# Fitting a minibinder to phosphoglycerate mutase

An arginine reaches out from a surface helix of bacterial phosphoglycerate mutase, a long, charged side chain beside a low stretch of alanine, glycine and proline. That helix, with a nearby loop and the enzyme's C-terminal tail, is the target site for a 63-residue, three-helix minibinder.

The target sequence: MKTLFLIRHGENIWNREHRLGGWTDVPLTPLGRAQAAGLRPQLAGERFDAVWASDLVRAWKTAELAGFVPERVPELREIHFGRLEGRRWESLDPATQEAMMGFERFRAPGGEATLEVLERVTAFVDALPAGRHLIFSHAGVMRALLWLSGDLQIVPHTTVYVYEWPARRLVEVWRED

The starting binder: MFYLKRFLLVETADEARENLRRLKEYAKDVAKYLTEEERKVFEEEVEKAIRELEKKIKSKEGV

Every structure and outcome here is a computed prediction, untested by experiment.

In the starting model, the binder's third helix meets that arginine, R33, along with target P30, L31 and A34. Its second helix lies across target A37, G38, R40 and P41, and its first reaches target Q35 and P156. Each round makes substitutions in the current lead, the best binder so far, and compares the variant with it.

## Along the target helix

What happens when the binder takes Y3R and V30D together? The variant underperforms the start by a wide margin in silico. Binder Y3, in the first helix, rests against target Q35, while binder V30, in the second, covers target A37, G38 and P41. The variant has no reliable placement on the target. Burying aspartate on an uncharged patch is plausibly costly, but either substitution could be responsible.

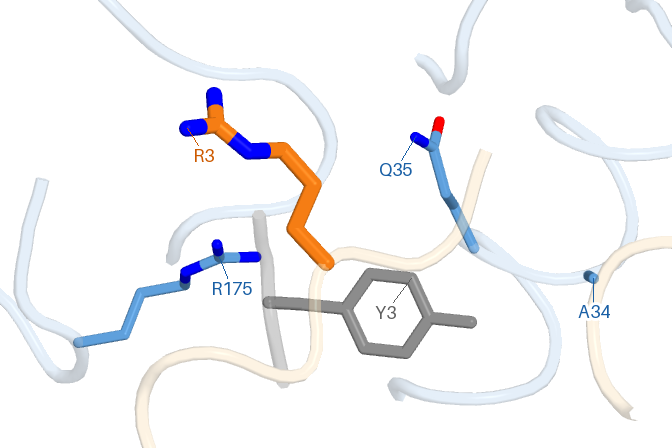
Y3R overlaid on the earlier pose, with the old side chain gray, the new one orange, and target A34, Q35 and R175 blue. Each close-up shows one of several predicted models, with close polar atoms joined by dashes; the description keeps to bonds found in a majority of the models.

How does E38S, in the third helix, fare? It underperforms in silico. The binder's glutamate lies against target P30 and forms a salt bridge with target R33. Serine is short and neutral, so losing that charge pair may matter, though the new complex is too uncertain to show it.

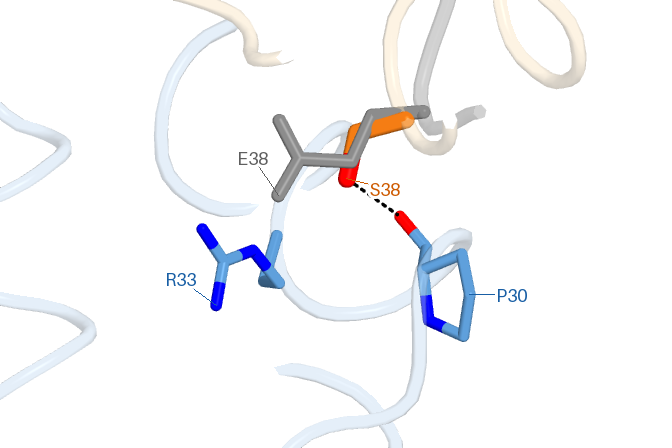
E38S beside target P30 and R33.

What about F42I, a turn farther along? In silico, this too underperforms the current lead. Binder F42 sits against target A34, and the isoleucine variant cannot be placed with confidence. Both side chains are hydrophobic, which suggests that the ring's reach or shape helps it meet so small a partner.

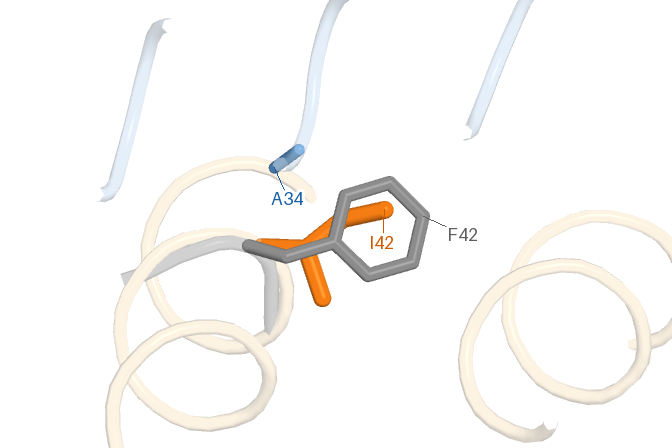
F42I with target A34.

## The binder's loops and their neighbors

Do two loop substitutions, L9K and T35D, make a difference? Together they outperform the start in silico, and both carry forward into the current lead. Binder L9 only grazes target E176, and lysine brushes both E176 and D177. Neither threonine nor aspartate at binder position 35 holds a consistent contact at this stage. A positive charge may suit the target's acidic tail, but the gain belongs to the pair.

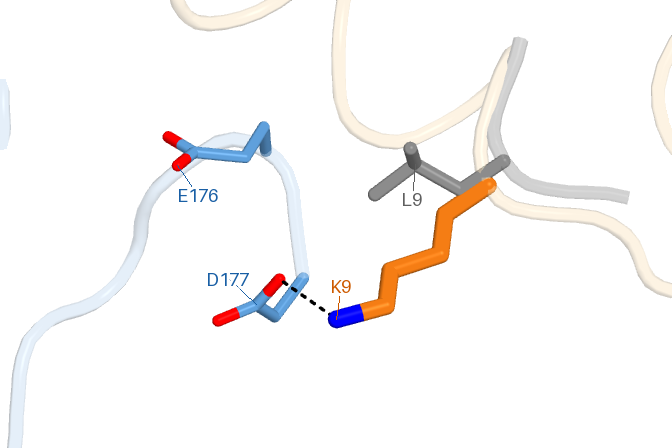
L9K near target E176 and D177.

What comes of D29L with L34E? The pair underperforms heavily in silico. Binder D29, in the second helix, just skims target P41, while L34, in the binder's following loop, presses on target A34. No dependable pose emerges for the variant. Glutamate would be a poor partner for alanine's methyl group, although its effect cannot be separated from that of D29L.

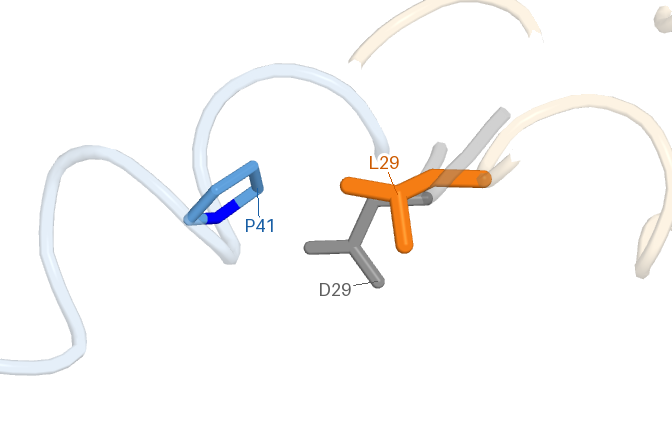
D29L overlaid on the earlier pose, beside target P41.

How does the first helix respond to Y3D and R6K? In silico, the variant greatly underperforms the current lead. There, binder Y3 touches target Q35 and hydrogen-bonds to the backbone of target A34, and binder R6 lies against target Q42, R175 and E176. Aspartate lacks tyrosine's reach and lysine lacks arginine's broad, flat tip, but without a trustworthy new pose both explanations remain guesses.

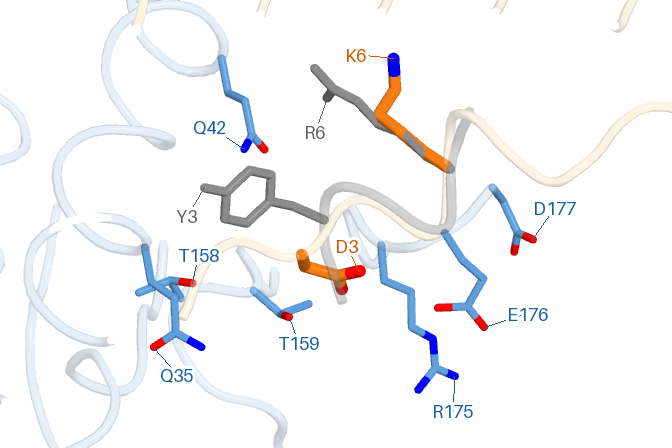
Y3D and R6K overlaid on the earlier pose, among target residues including Q35, Q42, R175 and E176.

## Around the target's arginine and alanines

What does E38Q do? It underperforms sharply in silico. Glutamine keeps nearly the shape of binder E38 but cannot reproduce its salt bridge with target R33. The variant's position is unresolved, so it is only an inference that a side chain this long needs the charge to earn its place.

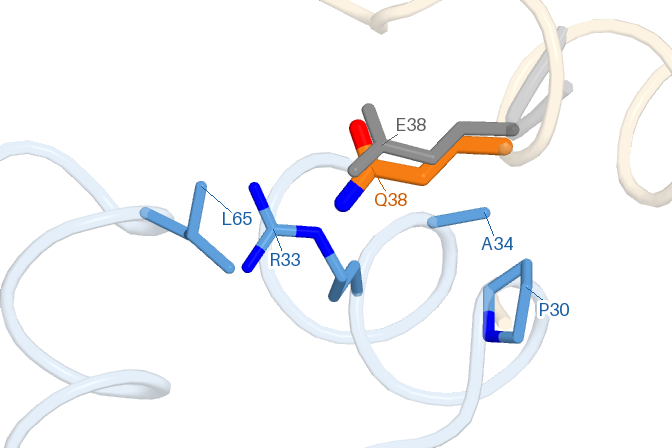
E38Q overlaid on the earlier pose, with target P30, R33, A34 and L65.

And V30N combined with L34A? This variant also underperforms by a long way in silico. Binder V30 and L34 together cover target A34, A37, G38 and P41. Asparagine adds polarity and alanine removes bulk, and the model finds no convincing arrangement for them. Poorer hydrophobic cover is a likely cause, with each substitution's share unknown.

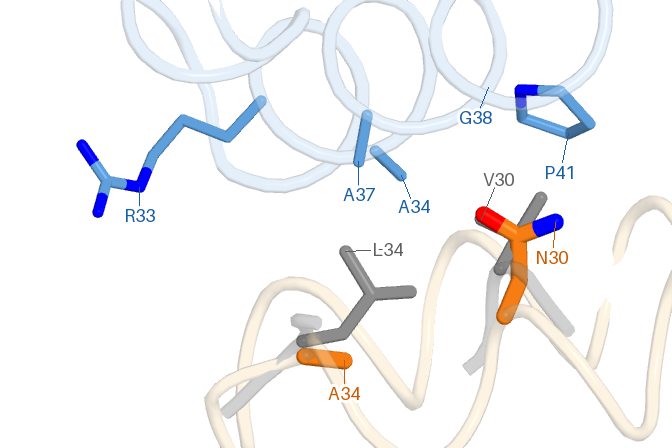
V30N and L34A overlaid on the earlier pose, facing target R33, A34, A37, G38 and P41.

Where does an aromatic ring, E38Y, leave the design? Far behind: it underperforms the current lead in silico, with no clear docking position. Tyrosine gives up the binder's charge pairing with target R33 and adds a large, rigid group that may be hard to accommodate against the target helix.

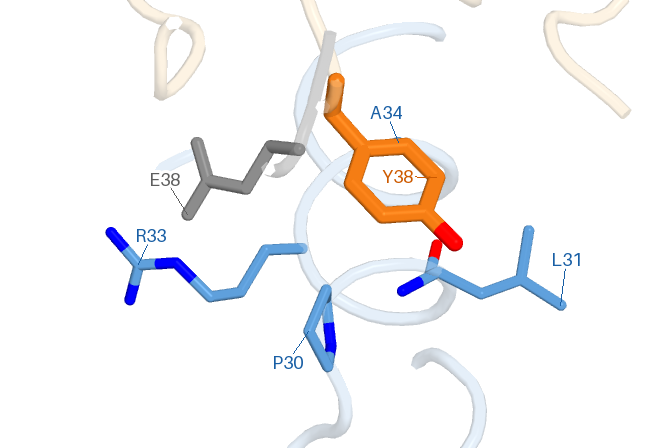
E38Y with target P30, L31, R33 and A34.

What if Y3R is paired with E38T? The combination underperforms severely in silico. It removes the binder tyrosine that meets target A34 and Q35, along with the glutamate that pairs with target R33, and the replacement contacts cannot be read reliably. Every variant so far lacking binder Y3 has fared poorly, but each carries a second substitution, so none isolates the tyrosine's worth.

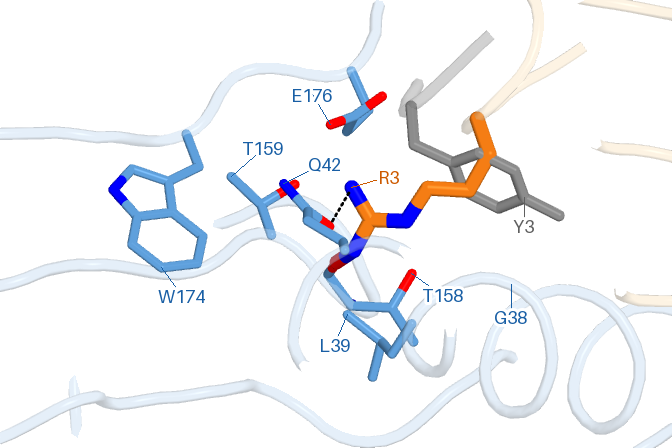
Y3R among target residues including G38, L39, Q42 and W174.

How does E38A compare? It outperforms the current lead by a wide margin in silico and takes its place, joining L9K and T35D. Binder position 38 gives up its salt bridge with target R33, and the alanine settles against target P30. Elsewhere, binder L34 gains contact with target A37, and binder F2 and K5 reach target D177.

That salt bridge is evidently dispensable. One reading is that a small, nonpolar, helix-favoring residue lets the surfaces sit closely. Serine is small but more polar and less suited to a helix, while glutamine and tyrosine bring bulk without glutamate's compensating charge.

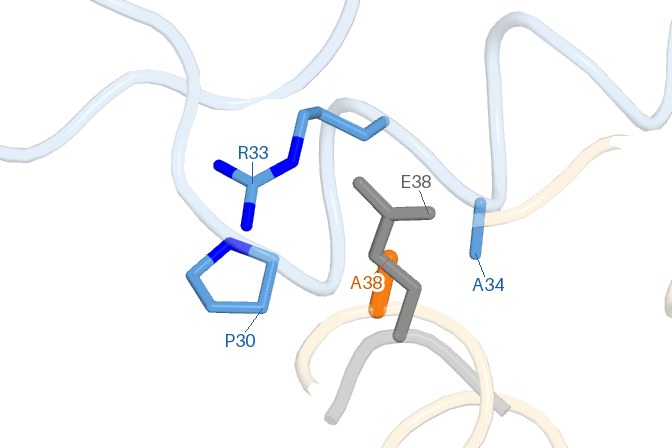
E38A beside target P30, R33 and A34.

What follows from F2Y together with E37F? The variant underperforms the current lead in silico. Binder position 2 shifts from target D177 to P156. In the third helix, phenylalanine keeps binder E37's contact with target P30 but loses the salt bridge that E37 now makes with target R33.

The binder's first helix also rearranges: M1 gains target A34 and Q35, Y3 moves from target Q35 to Q42, K5 leaves target D177, and R6 loses a backbone hydrogen bond with target E176. The cost could arise in either region.

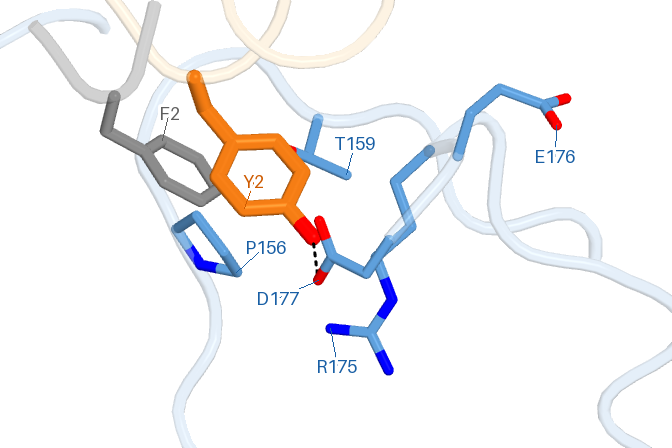
F2Y with target P156, T159, R175, E176 and D177.

What does a larger hydrophobic residue, A38L, bring? In silico, it underperforms drastically. Binder A38 fits against target P30, whereas the leucine variant has no well-defined pose. Since leucine is also nonpolar and comfortable in helices, size is the likeliest difference.

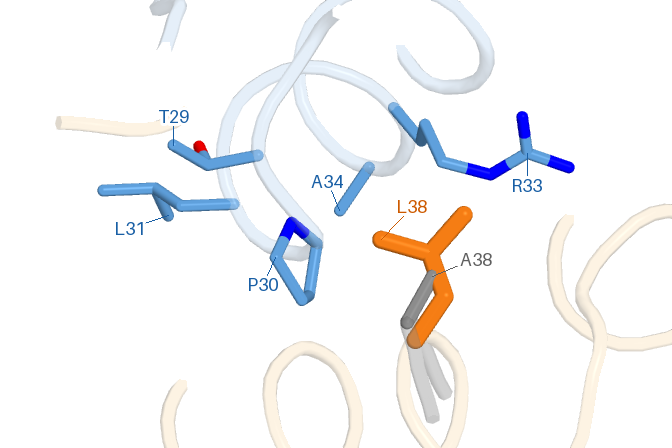
A38L with target T29, P30, L31, R33 and A34.

## The rim of the site and the acidic tail

How does the second helix take Y33R? The variant runs about level with the current lead in silico and is not kept. Both side chains lie against target R40, though the binder's new arginine puts two positive charges close together. Binder F2 moves from target D177 to L31, A34 and Q35, while binder Y3 loses target Q35 and binder R6 loses its backbone hydrogen bond to target E176. Retained packing and the new contacts may offset the repulsion and losses.

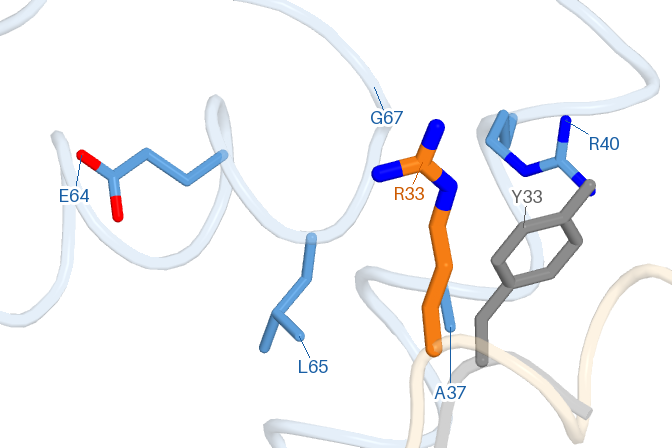
Y33R near target A37, R40, E64 and L65.

What is the effect of R6S? In silico it is roughly a tie, so the current lead stands. Binder R6 makes a salt bridge and a backbone hydrogen bond with target E176, while serine simply rests against it. Binder K9 picks up a hydrogen bond to that residue's backbone, perhaps compensating. Binder F2 and K5 leave target D177, and binder Y3 trades target Q35 for Q42.

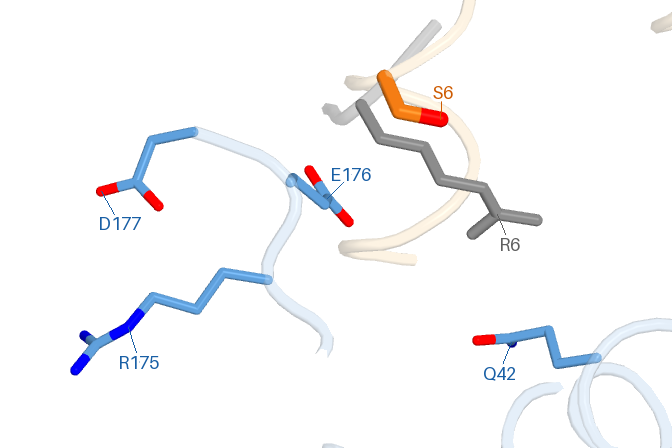
R6S with target Q42, R175, E176 and D177.

Does E37Q shift the balance? It performs about the same in silico and is not carried forward. The binder's glutamine stays against target P30 and replaces the salt bridge to target R33 with a hydrogen bond. A neutral polar partner appears to be enough for the arginine.

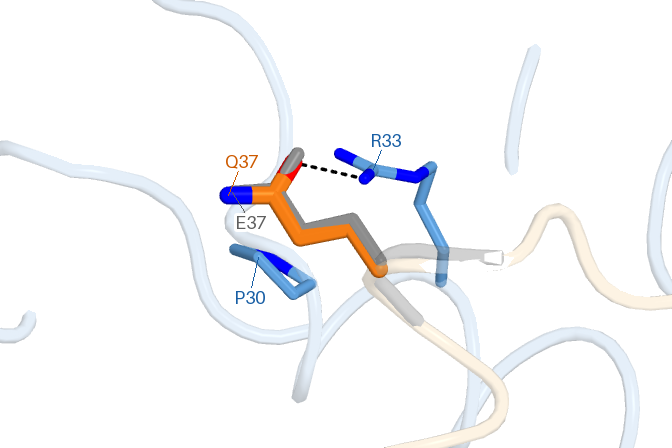
E37Q beside target P30 and R33.

And E37Y at the same position? It underperforms the current lead by a large margin in silico. Tyrosine still touches target P30 but makes no polar link to target R33. Binder F2 loses target D177 as well, but that also happens with E37Q at no evident cost, making the missing link to the arginine the more plausible cause.

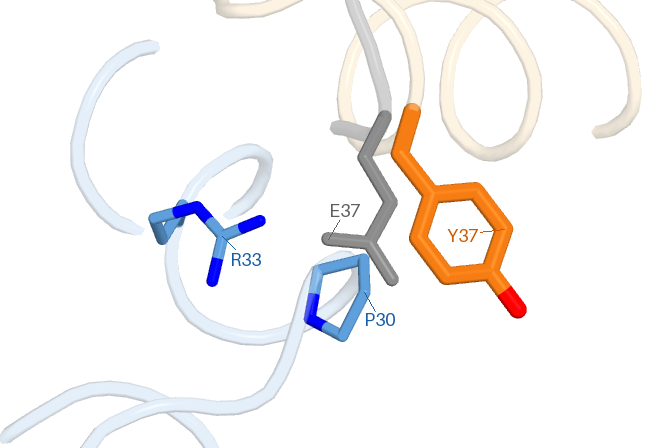
E37Y beside target P30 and R33.

What happens with F2N, near the binder's N-terminus? It outperforms the current lead in silico and is kept. Where phenylalanine leans on target D177, asparagine only brushes target P156 and E176. Binder K5 switches from target D177 to E176, and binder R6 loses its salt bridge and backbone hydrogen bond there. These contacts do not readily explain the gain, though a polar residue may suit such a lightly engaged position.

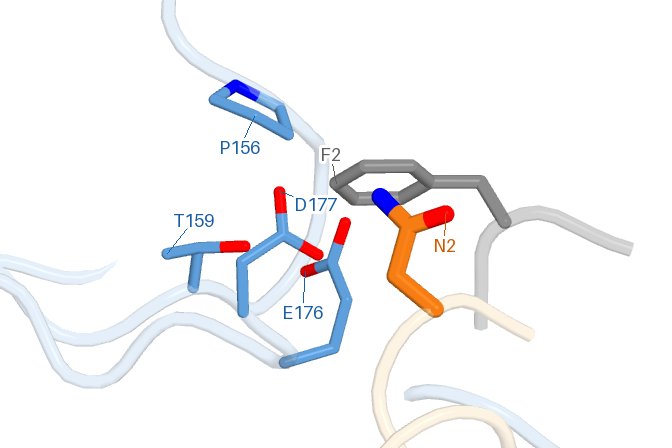
F2N with target P156, T159, E176 and D177.

## The whole interface

The best design overall carries F2N, L9K, T35D and E38A, and it far outperforms the start in silico. Its interface is predicted with confidence and includes a salt bridge between binder D35 and target R33.

Its sequence: MNYLKRFLKVETADEARENLRRLKEYAKDVAKYLDEEARKVFEEEVEKAIRELEKKIKSKEGV

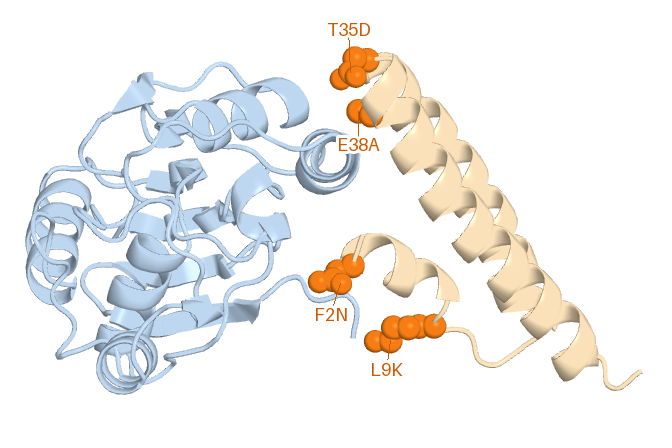
The final complex, with the target pale blue, the binder pale orange and side chains that differ from the start as orange spheres.

The predictions favor a hydrophobic face laid along the target helix. Binder Y26, V30, L34, V41 and F42 cover target P30, L31, A34, A37, G38 and P41, with the tyrosine also hydrogen-bonding to the glycine's backbone. Phenylalanine is preferred to isoleucine at binder position 42. Polar or smaller replacements at binder positions 30 and 34 look risky, as does losing binder Y3, though that evidence comes only from paired substitutions.

Near the target's acidic tail the predictions are more permissive, accepting arginine or serine at binder position 6 and preferring asparagine to phenylalanine at position 2. Around target P30 and R33 they are exacting. They favor glutamate or glutamine at binder position 37, where aromatic rings are best avoided, and alanine at position 38, where serine and every larger side chain tried fall short.